# A helical minibinder against a pyrophosphokinase

The starting design was a 65-residue, three-helix minibinder that lay against a largely loop-built face of its target, 2-amino-4-hydroxy-6-hydroxymethyldihydropteridine pyrophosphokinase from an unclassified member of candidate division Zixibacteria.

Target sequence: MTPPGEASVAYIGLGSNLGDRKQNLKEAIKEIESSEATNLVSVSCLYLTEPVEVEEPQNDFLNAVIKIETTLKPEPLLHFLKEIEKRFGRGVDSHLKPRNLDLDILLYDDLILQTESLTIPHPRLSCREFVLAPLLELQPELQNPVDGKSLNSYYEKLKGQEKASLFEDENWWRG

Starting binder: RTFIEIAKEYLDYLKEHGLDDFYAELEELYDKLIEAIDGDPEEFFEAYEELLSKINEIREFLENQ

Predicted complex (target, then binder):
């Protein structure tokens, strides 16, 4: 289903460390794909990552990135993603407890935006291997809108530091 | 056009129009970001967020003139 009107390109980060992590991510992708305002373009491989900078022991994360086309502007898109997150857990907006599902806007075209609820590019875009690896898989030539540098140059500095590993190939989300 | 280029345009505008307090504040944050470009990514993101927040404050001020 092609979104009506002029569409923007967005990259969405997905993570889950509680419950049936893979199923949570699969269902989130299907929810995103079901909206008439969005078109799923591609899905990265699935990555297993150790939690970083956490105060309590937590399960490892499963992470992926998807590329979408959308007619939703950044704030409506965030709202849509937050509604999906709510279906997977309690305590939405509490960063102090584990969530079944995290959905983040990483990039929205080349937009630079900060509101009370949203910063684009995502504040952690260039400093997390588990974000950069799947993101660059989908679009190796991406540049950071902040400084114009290739995101691959940031990834090369981070490679191997956070123990992110390939968990399943790009077919994980189907079937 | 990158965010760094946008920030430089704000600095030029502020200097040309005699908005000295805003210029001094923005220049300090701009220099912090430039110094962080090839360093620690965490420091880079902190500098980016501070600079963006100040630009938003300046933009709002200018729009309410």
């Amino acid at each position: 289903m092609t979104p009506p009107g002029e569409a923007s390109v967005a990259y969405i980060g997905l993570g889950s460390n509680l419950g049936d992590r893979k199923q949570n991510l699969k269902e989130a992708i299907k929810e995103i794909e079901s909206s008439e305002a969005t078109n799923l373009v591609s899905v990265s491989c699935l990555y297993l990552t150790e939690p970083v900078e956490v105060e309590e022991p937590q399960n490892d994360f499963l992470n992926a990135v998807i590329k979408i086309e959308t007619t939703l502007k950044p704030e409506p898109l965030l709202h849509f993603l937050k509604e999906i997150e709510k279906r997977f857990g309690r305590g939405v907006d509490s960063h102090l407890k584990p969530r079944n599902l995290d959905l983040d806007i990483l990039l929205y075209d080349d937009l630079i935006l900060q509101t009370e609820s949203l910063t684009i590019p995502h504040p952690r875009l260039s400093c997390r291997e588990f974000v950069l690896a799947p993101l660059l898989e989908l679009q190796p030539e991406l540049q950071n809108p902040v400084d114009g540098k290739s995101l691959n140059s940031y990834y090369e500095k981070l490679k191997g530091q956070e123990k992110a590993s390939l968990f399943e190939d790009e077919n994980w989300w189907r079937g | 056009r990158t965010f760094i280029e946008i920030a430089k345009e704000y600095l030029d505008y502020l200097k040309e129009h005699g908005l000295d307090d805003f210029y001094a504040e923005l220049e300090e944050l701009y220099d912090k970001l430039i110094e962080a470009i090839d360093g620690d990514p965490e420091e880079f993101f902190e500098a980016y967020e501070e600079l963006l927040s100040k630009i938003n404050e300046i933009r709002e001020f200018l729009e309410n003139q």

The binder's N-terminus ran alongside the target's Pro145–Asp147 loop, and the end of helix 2 reached the target's Lys149. Helix 3 stretched across the target from Cys127 and Arg128, past Pro123 and Val146, to Gln114. All structures and binding effects described here were computed, not measured. Each round made one or two swaps in the running best and was compared with it.

## Helix 3 and the N-terminus

Round 1 combined Glu49Val and Ile55Val in helix 3. Glu49 had rested against the target's Pro123, while Ile55 had no consistent target contact. The complex with both swaps was predicted to be tighter than with the starting design, and the variant became the running best. Val49 only grazed the target's Gln114, and Val55 stayed away from the interface. These contacts did not explain the gain, and neither swap could be credited alone.

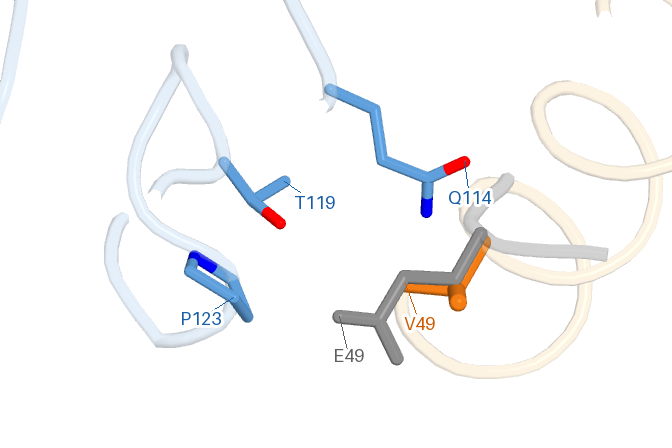
Glu49Val near the target's Gln114, Thr119 and Pro123, with the old side chain in gray, the new one in orange and target residues in blue. Only one of the repeated predictions is pictured each time, with dashes for its possible hydrogen bonds; the text goes by what most predictions agree on, which may be fewer bonds.

Round 2 paired Thr2Ile with Asn56Gln. At the N-terminus, Thr2 had touched the target's Asp147, and in helix 3, Asn56 had hydrogen-bonded to the target's Gln114. Predicted binding fell sharply, and the swaps were dropped. The variant could not be placed reliably on the target. Losing a hydroxyl beside an acid or lengthening a hydrogen-bonding side chain might each have been responsible.

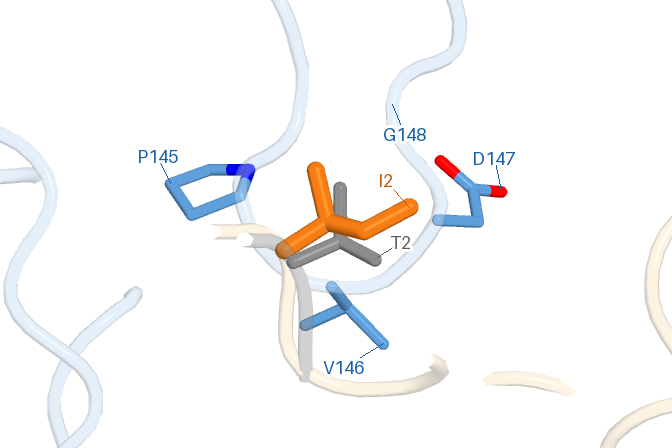
Thr2Ile beside the target's Pro145, Val146, Asp147 and Gly148.

Round 3 tried Phe3Asn in helix 1. Phe3 had nestled against the target's Ile112 and Val146, with backbone-to-backbone hydrogen bonds to Pro145 and Val146. The swap produced much weaker predicted binding and was discarded. No trustworthy bound arrangement emerged. A small polar amide was probably a poor replacement for a ring covering two hydrophobic side chains.

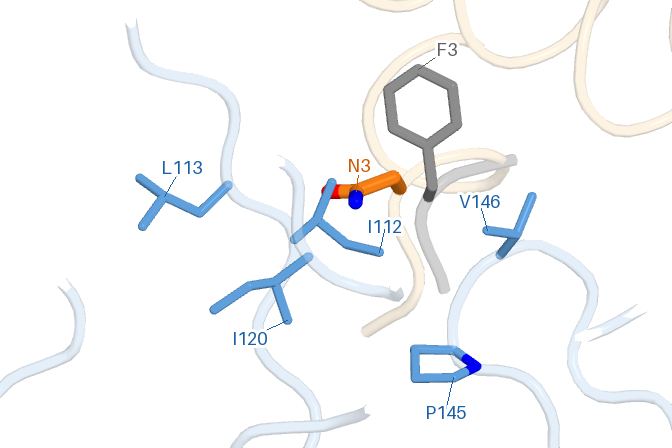
Phe3Asn, overlaid on the earlier design's pose, with the target's Ile112, Leu113, Ile120, Pro145 and Val146.

Round 4 made Phe3Ile together with Phe44Leu. Phe3 held the contacts just described, and Phe44, in helix 3, lay against the target's Val146, Asp147 and Tyr154. The predicted advantage went to the running best by a wide margin, and the variant's placement was uncertain. Both replacements were hydrophobic, which suggested that size or shape also mattered at one or both sites.

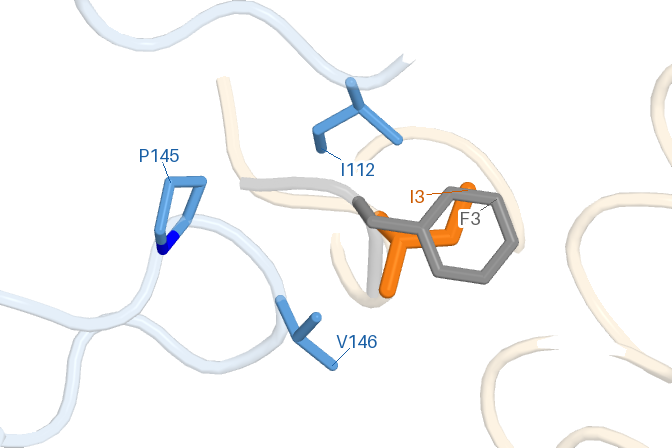
Phe3Ile with the target's Ile112, Pro145 and Val146.

## Around the target's Val146 and Lys149

Round 5 tested Tyr48Phe in helix 3. Tyr48 had touched the target's Val146 and hydrogen-bonded to the backbone of its Ile120. The modelled complex was tighter than with the running best, so the swap was carried forward. Phe48 gave up the hydrogen bond but contacted the target's Ile112, Pro121 and Val146. Without its hydroxyl, the ring may have been freer to settle into this nonpolar patch. A hydrogen bond does not always repay the cost of burying a polar group.

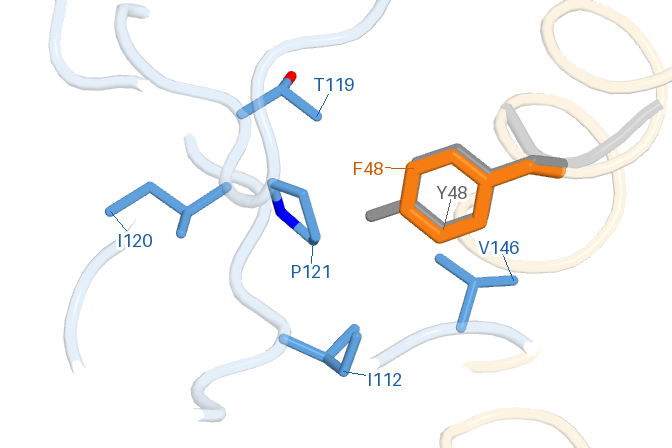
Tyr48Phe among the target's Ile112, Thr119, Ile120, Pro121 and Val146.

Round 6 made Phe44Met, replacing the ring that met the target's Val146, Asp147 and Tyr154. Computed binding was essentially flat, and Phe44 stayed. Methionine reached the same partners, so a long, flexible nonpolar side chain could apparently stand in for the ring here.

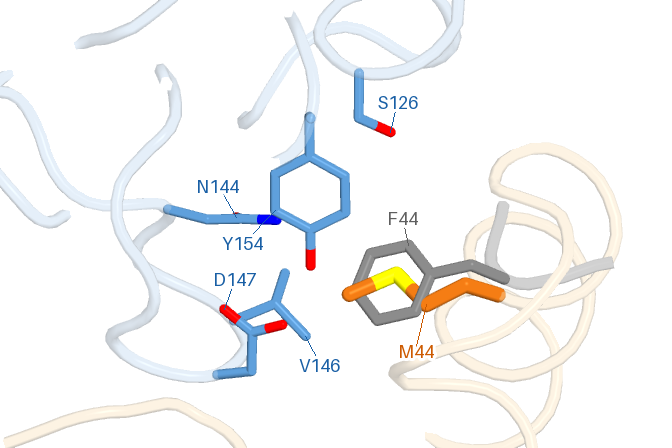
Phe44Met with the target's Ser126, Asn144, Val146, Asp147 and Tyr154.

Round 7 introduced Ile37Arg at the end of helix 2, where Ile37 had leaned on the target's Lys149. The swap left predicted binding about unaltered and was not kept. Arg37 made a backbone hydrogen bond to Lys149. Elsewhere, the binder's Phe45 gained contact with the target's His122, while its Glu42 lost a salt bridge to the target's Arg124. These changes may have offset each other, or this position may simply have been tolerant.

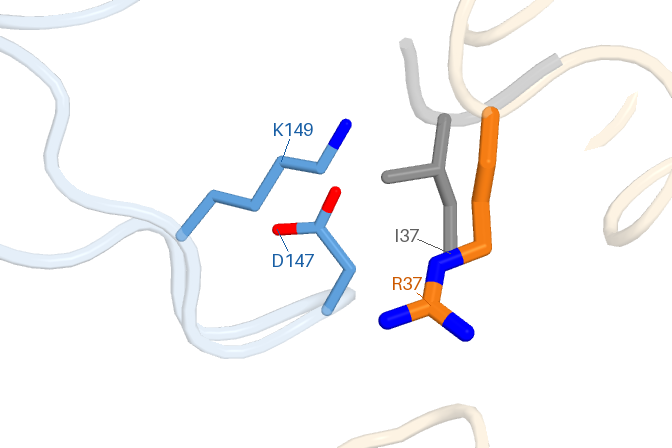
Ile37Arg near the target's Asp147 and Lys149.

## The helix 1 ring and the span of helix 3

Round 8 combined Phe3Tyr and Phe45Leu. Phe3 had covered the target's Ile112 and Val146, and Phe45, in helix 3, had rested on its Pro123 and Arg124. The prediction strongly favored the running best, which stood. The variant had no dependable docked position, and this round alone could not show which swap was at fault.

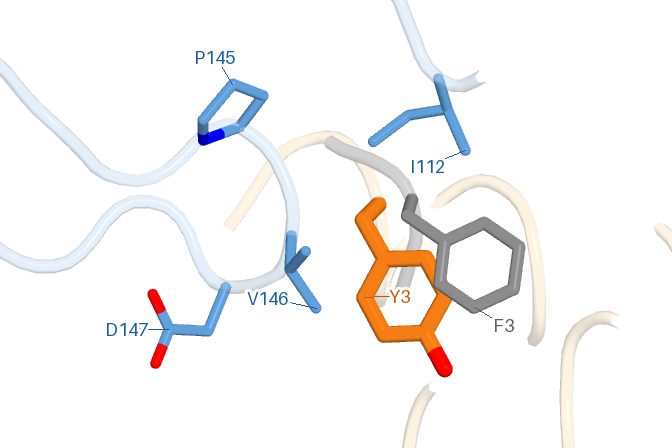
Phe3Tyr, overlaid on the earlier design's pose, with the target's Ile112, Pro145, Val146 and Asp147.

Round 9 made Phe3Tyr alone, at the same site against the target's Ile112 and Val146. The complex was expected to be far looser than with the running best, and the swap was rejected. Again the binder could not be placed with confidence. One added hydroxyl was enough, perhaps because the snug, nonpolar site had neither room nor a partner for it. This could account for round 8, leaving the effect of Phe45Leu unknown.

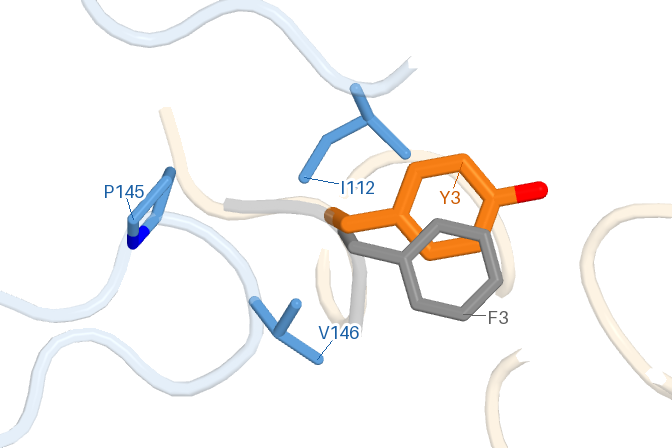
Phe3Tyr with the target's Ile112, Pro145 and Val146.

Round 10 tried Asn56Tyr, replacing the amide that hydrogen-bonded to the target's Gln114. Predicted binding went far down, and Asn56 was retained. Tyr56 merely brushed the target's Ile112, Leu113 and Gln114. The bulky ring seemed to sacrifice a well-placed polar contact without gaining close packing in return.

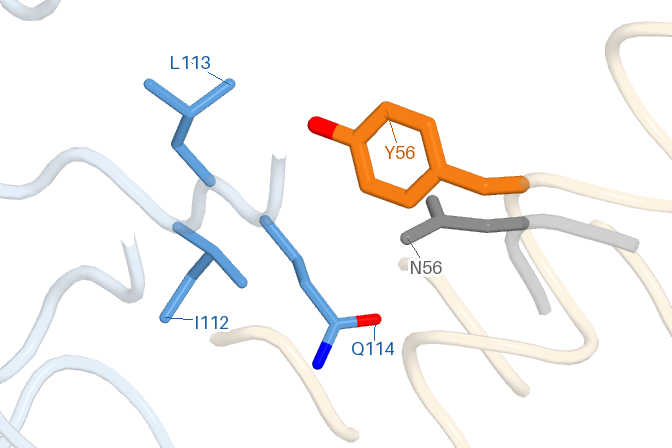
Asn56Tyr near the target's Ile112, Leu113 and Gln114.

Round 11 tested Phe45Asp, replacing the ring that lay on the target's Pro123 and Arg124. The swap produced much tighter predicted binding, and the variant became the running best. Asp45 kept both contacts, pressed against the target's Ser126 and Cys127, and hydrogen-bonded to the backbone of Leu125, Ser126 and Cys127 as well as to the Ser126 side chain. The binder's Pro41 also gained contact with the target's Tyr154, Lys157 and Leu158, although Glu42 lost its salt bridges to the target's Arg124 and Arg128.

The likely explanation was that consecutive backbone NH groups in the target loop formed a cradle for the carboxylate, something a phenyl ring could not use. The smaller residue may also have let the start of helix 3 sit closer.

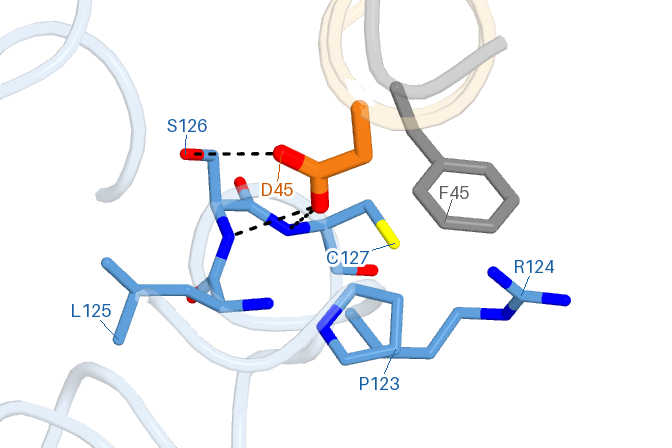
Phe45Asp at the target loop of Pro123, Arg124, Leu125, Ser126 and Cys127.

## The loop before helix 3 and the central patch

Round 12 made Asp38Thr in the loop between helices 2 and 3. Asp38 had formed a salt bridge with the target's Lys149 and a backbone hydrogen bond to its Lys157. The computed comparison was roughly a tie, so Asp38 remained. Thr38 only skimmed Lys157, but the binder's Ile37 picked up a backbone hydrogen bond to that lysine. The salt bridge appeared dispensable, as solvent-exposed ion pairs often are.

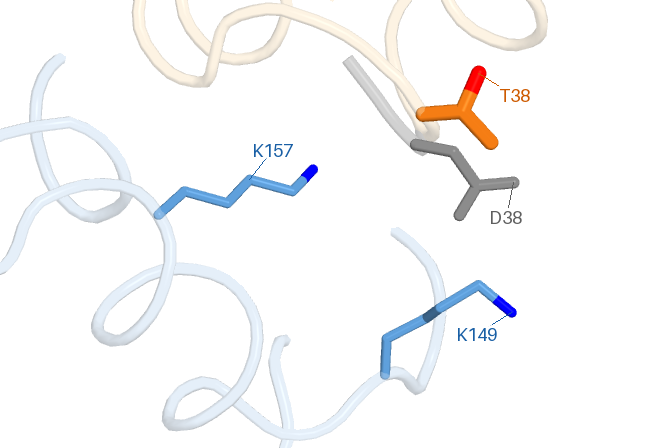
Asp38Thr with the target's Lys149 and Lys157.

Round 13 paired Glu42Pro with Phe48Met. Glu42 had only lightly touched the target's Cys127, whereas Phe48 spanned its Ile112, Pro121 and Val146. The complex was predicted to be looser than with the running best, and neither swap was kept. Pro42 settled against Cys127, but Met48 retained only Val146. Reduced coverage of the nonpolar patch was a plausible cause, though the proline could also have contributed.

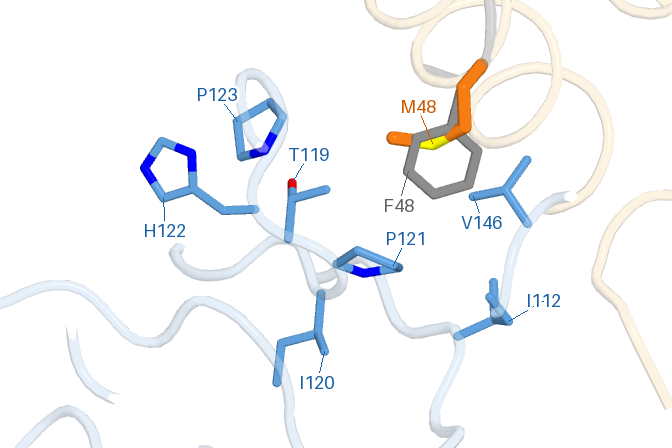
Phe48Met with the target's Ile112, Val146 and the stretch from Thr119 to Pro123.

Round 14 tried Phe48Ile alone, replacing the ring over the target's Ile112, Pro121 and Val146. Modelled binding dropped steeply, and the running best stood. Ile48 reached only Val146. The binder's Ile4 gained contact with that valine, but Phe44 traded the target's Val146 and Asp147 for Ser126, and Ser53 lost a hydrogen bond to the target's Gln114. The short, branched side chain probably underfilled the site and unsettled its neighbors.

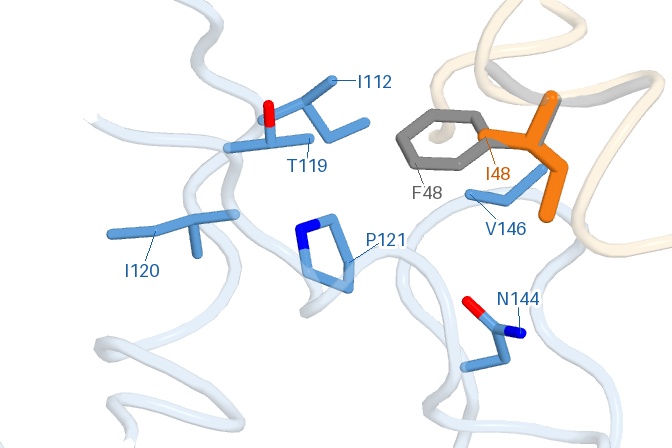
Phe48Ile with the target's Ile112, Thr119, Ile120, Pro121, Asn144 and Val146.

Round 15 introduced Phe44Lys, where the ring had met the target's Val146, Asp147 and Tyr154. The swap gave weaker predicted binding and was set aside. Lys44 formed a salt bridge with Asp147, hydrogen-bonded to the target's Ser126 and still touched Tyr154, but no longer covered Val146. The binder's Glu42 gained contact with the target's Cys127, while Pro41 lost Tyr154. Since methionine had been tolerated, nonpolar coverage seemed more valuable here than new polar bonds.

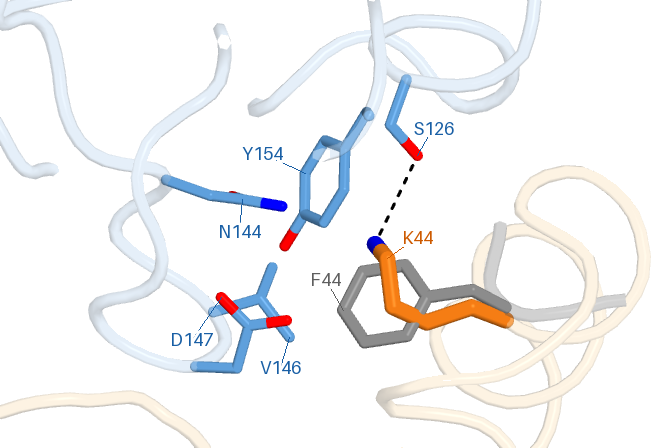
Phe44Lys with the target's Ser126, Asn144, Val146, Asp147 and Tyr154.

Round 16 combined Phe48Met with Leu52Phe. Phe48 had covered the target's Ile112, Pro121 and Val146, and Leu52, one helical turn along, its Ile112 and Gln114. The running best held a large predicted advantage and stayed. Met48 touched the target's Pro123 and Val146, while Phe52 kept the leucine's partners and added Thr119, Pro121 and Val146. The binder's Ser53 and Asn56 also gained hydrogen bonds to Gln114 involving backbone atoms. The richer contacts did not explain the loss, although a ring at 52 evidently did not make this a workable substitute for the original pair.

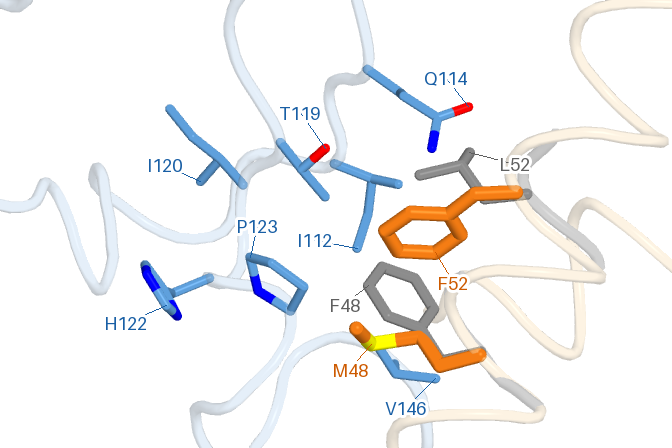
Leu52Phe and Phe48Met with the target's Ile112, Gln114, Thr119, Ile120, His122, Pro123 and Val146.

Round 17 made Phe3Val and Glu42Asp. Phe3 had lain against the target's Ile112 and Val146, and Glu42 had grazed its Cys127. The complex was computed to be much looser than with the running best, and both swaps were dropped. Val3 kept the same partners and backbone hydrogen bonds, while Asp42 made only glancing contact with the target's Arg124, Cys127 and Arg128. The binder's Phe48 gained the target's Thr119, and Ser53 gained a backbone hydrogen bond to Gln114. However, the binder lost the hydrogen bonds from Asp38 to Lys157 and from Asp45 to Leu125, along with Pro41's contact with Tyr154. A smaller residue at 3 may have shifted the whole binder, but the two swaps were not separated.

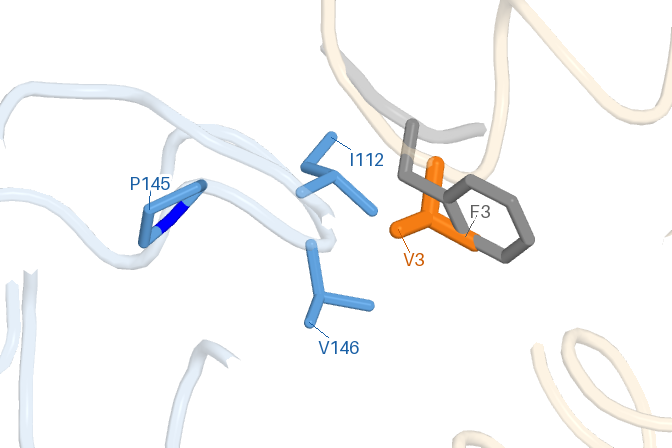
Phe3Val with the target's Ile112, Pro145 and Val146.

## The assembled interface

The best design overall was the one from round 11, carrying Phe45Asp, Tyr48Phe, Glu49Val and Ile55Val. It was predicted to bind far better than the starting design, with a confidently modelled interface.

Final binder: RTFIEIAKEYLDYLKEHGLDDFYAELEELYDKLIEAIDGDPEEFDEAFVELLSKVNEIREFLENQ

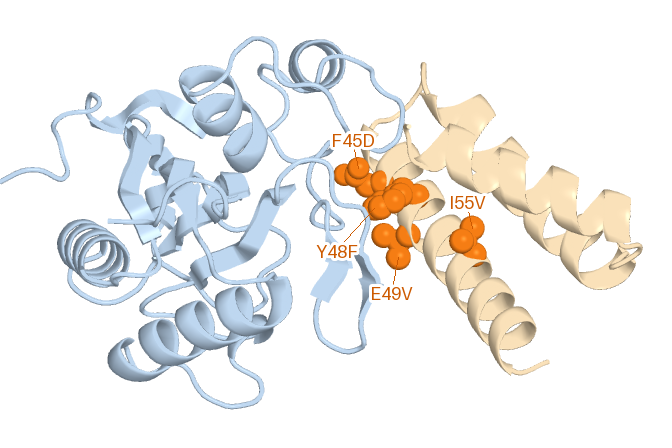
The whole final complex, with the target in pale blue, the binder in pale orange and side chains that differ from the start as orange spheres.

The predictions favored a binder that covered the nonpolar patch around the target's Ile112, Pro121 and Val146 with phenylalanines at positions 3 and 48, while its N-terminal backbone paired with the target's Pro145 and Val146. Position 44 needed a large nonpolar side chain, with phenylalanine and methionine about equal. At 45, they strongly favored aspartate, which engaged the backbone of the target's Leu125–Cys127 loop. Near the target's Gln114, Leu52 and Asn56 were best left in place. Binder positions 37 and 38 looked more forgiving, and the valines at 49 and 55 were supported only as a pair.

The predictions argued against tyrosine or asparagine at 3, tyrosine or a short branched residue at 48, lysine at 44 and a bulky ring at 56. Overall, they favored plain hydrophobic side chains on the target's nonpolar surface, with charge placed where its backbone was arranged to receive it.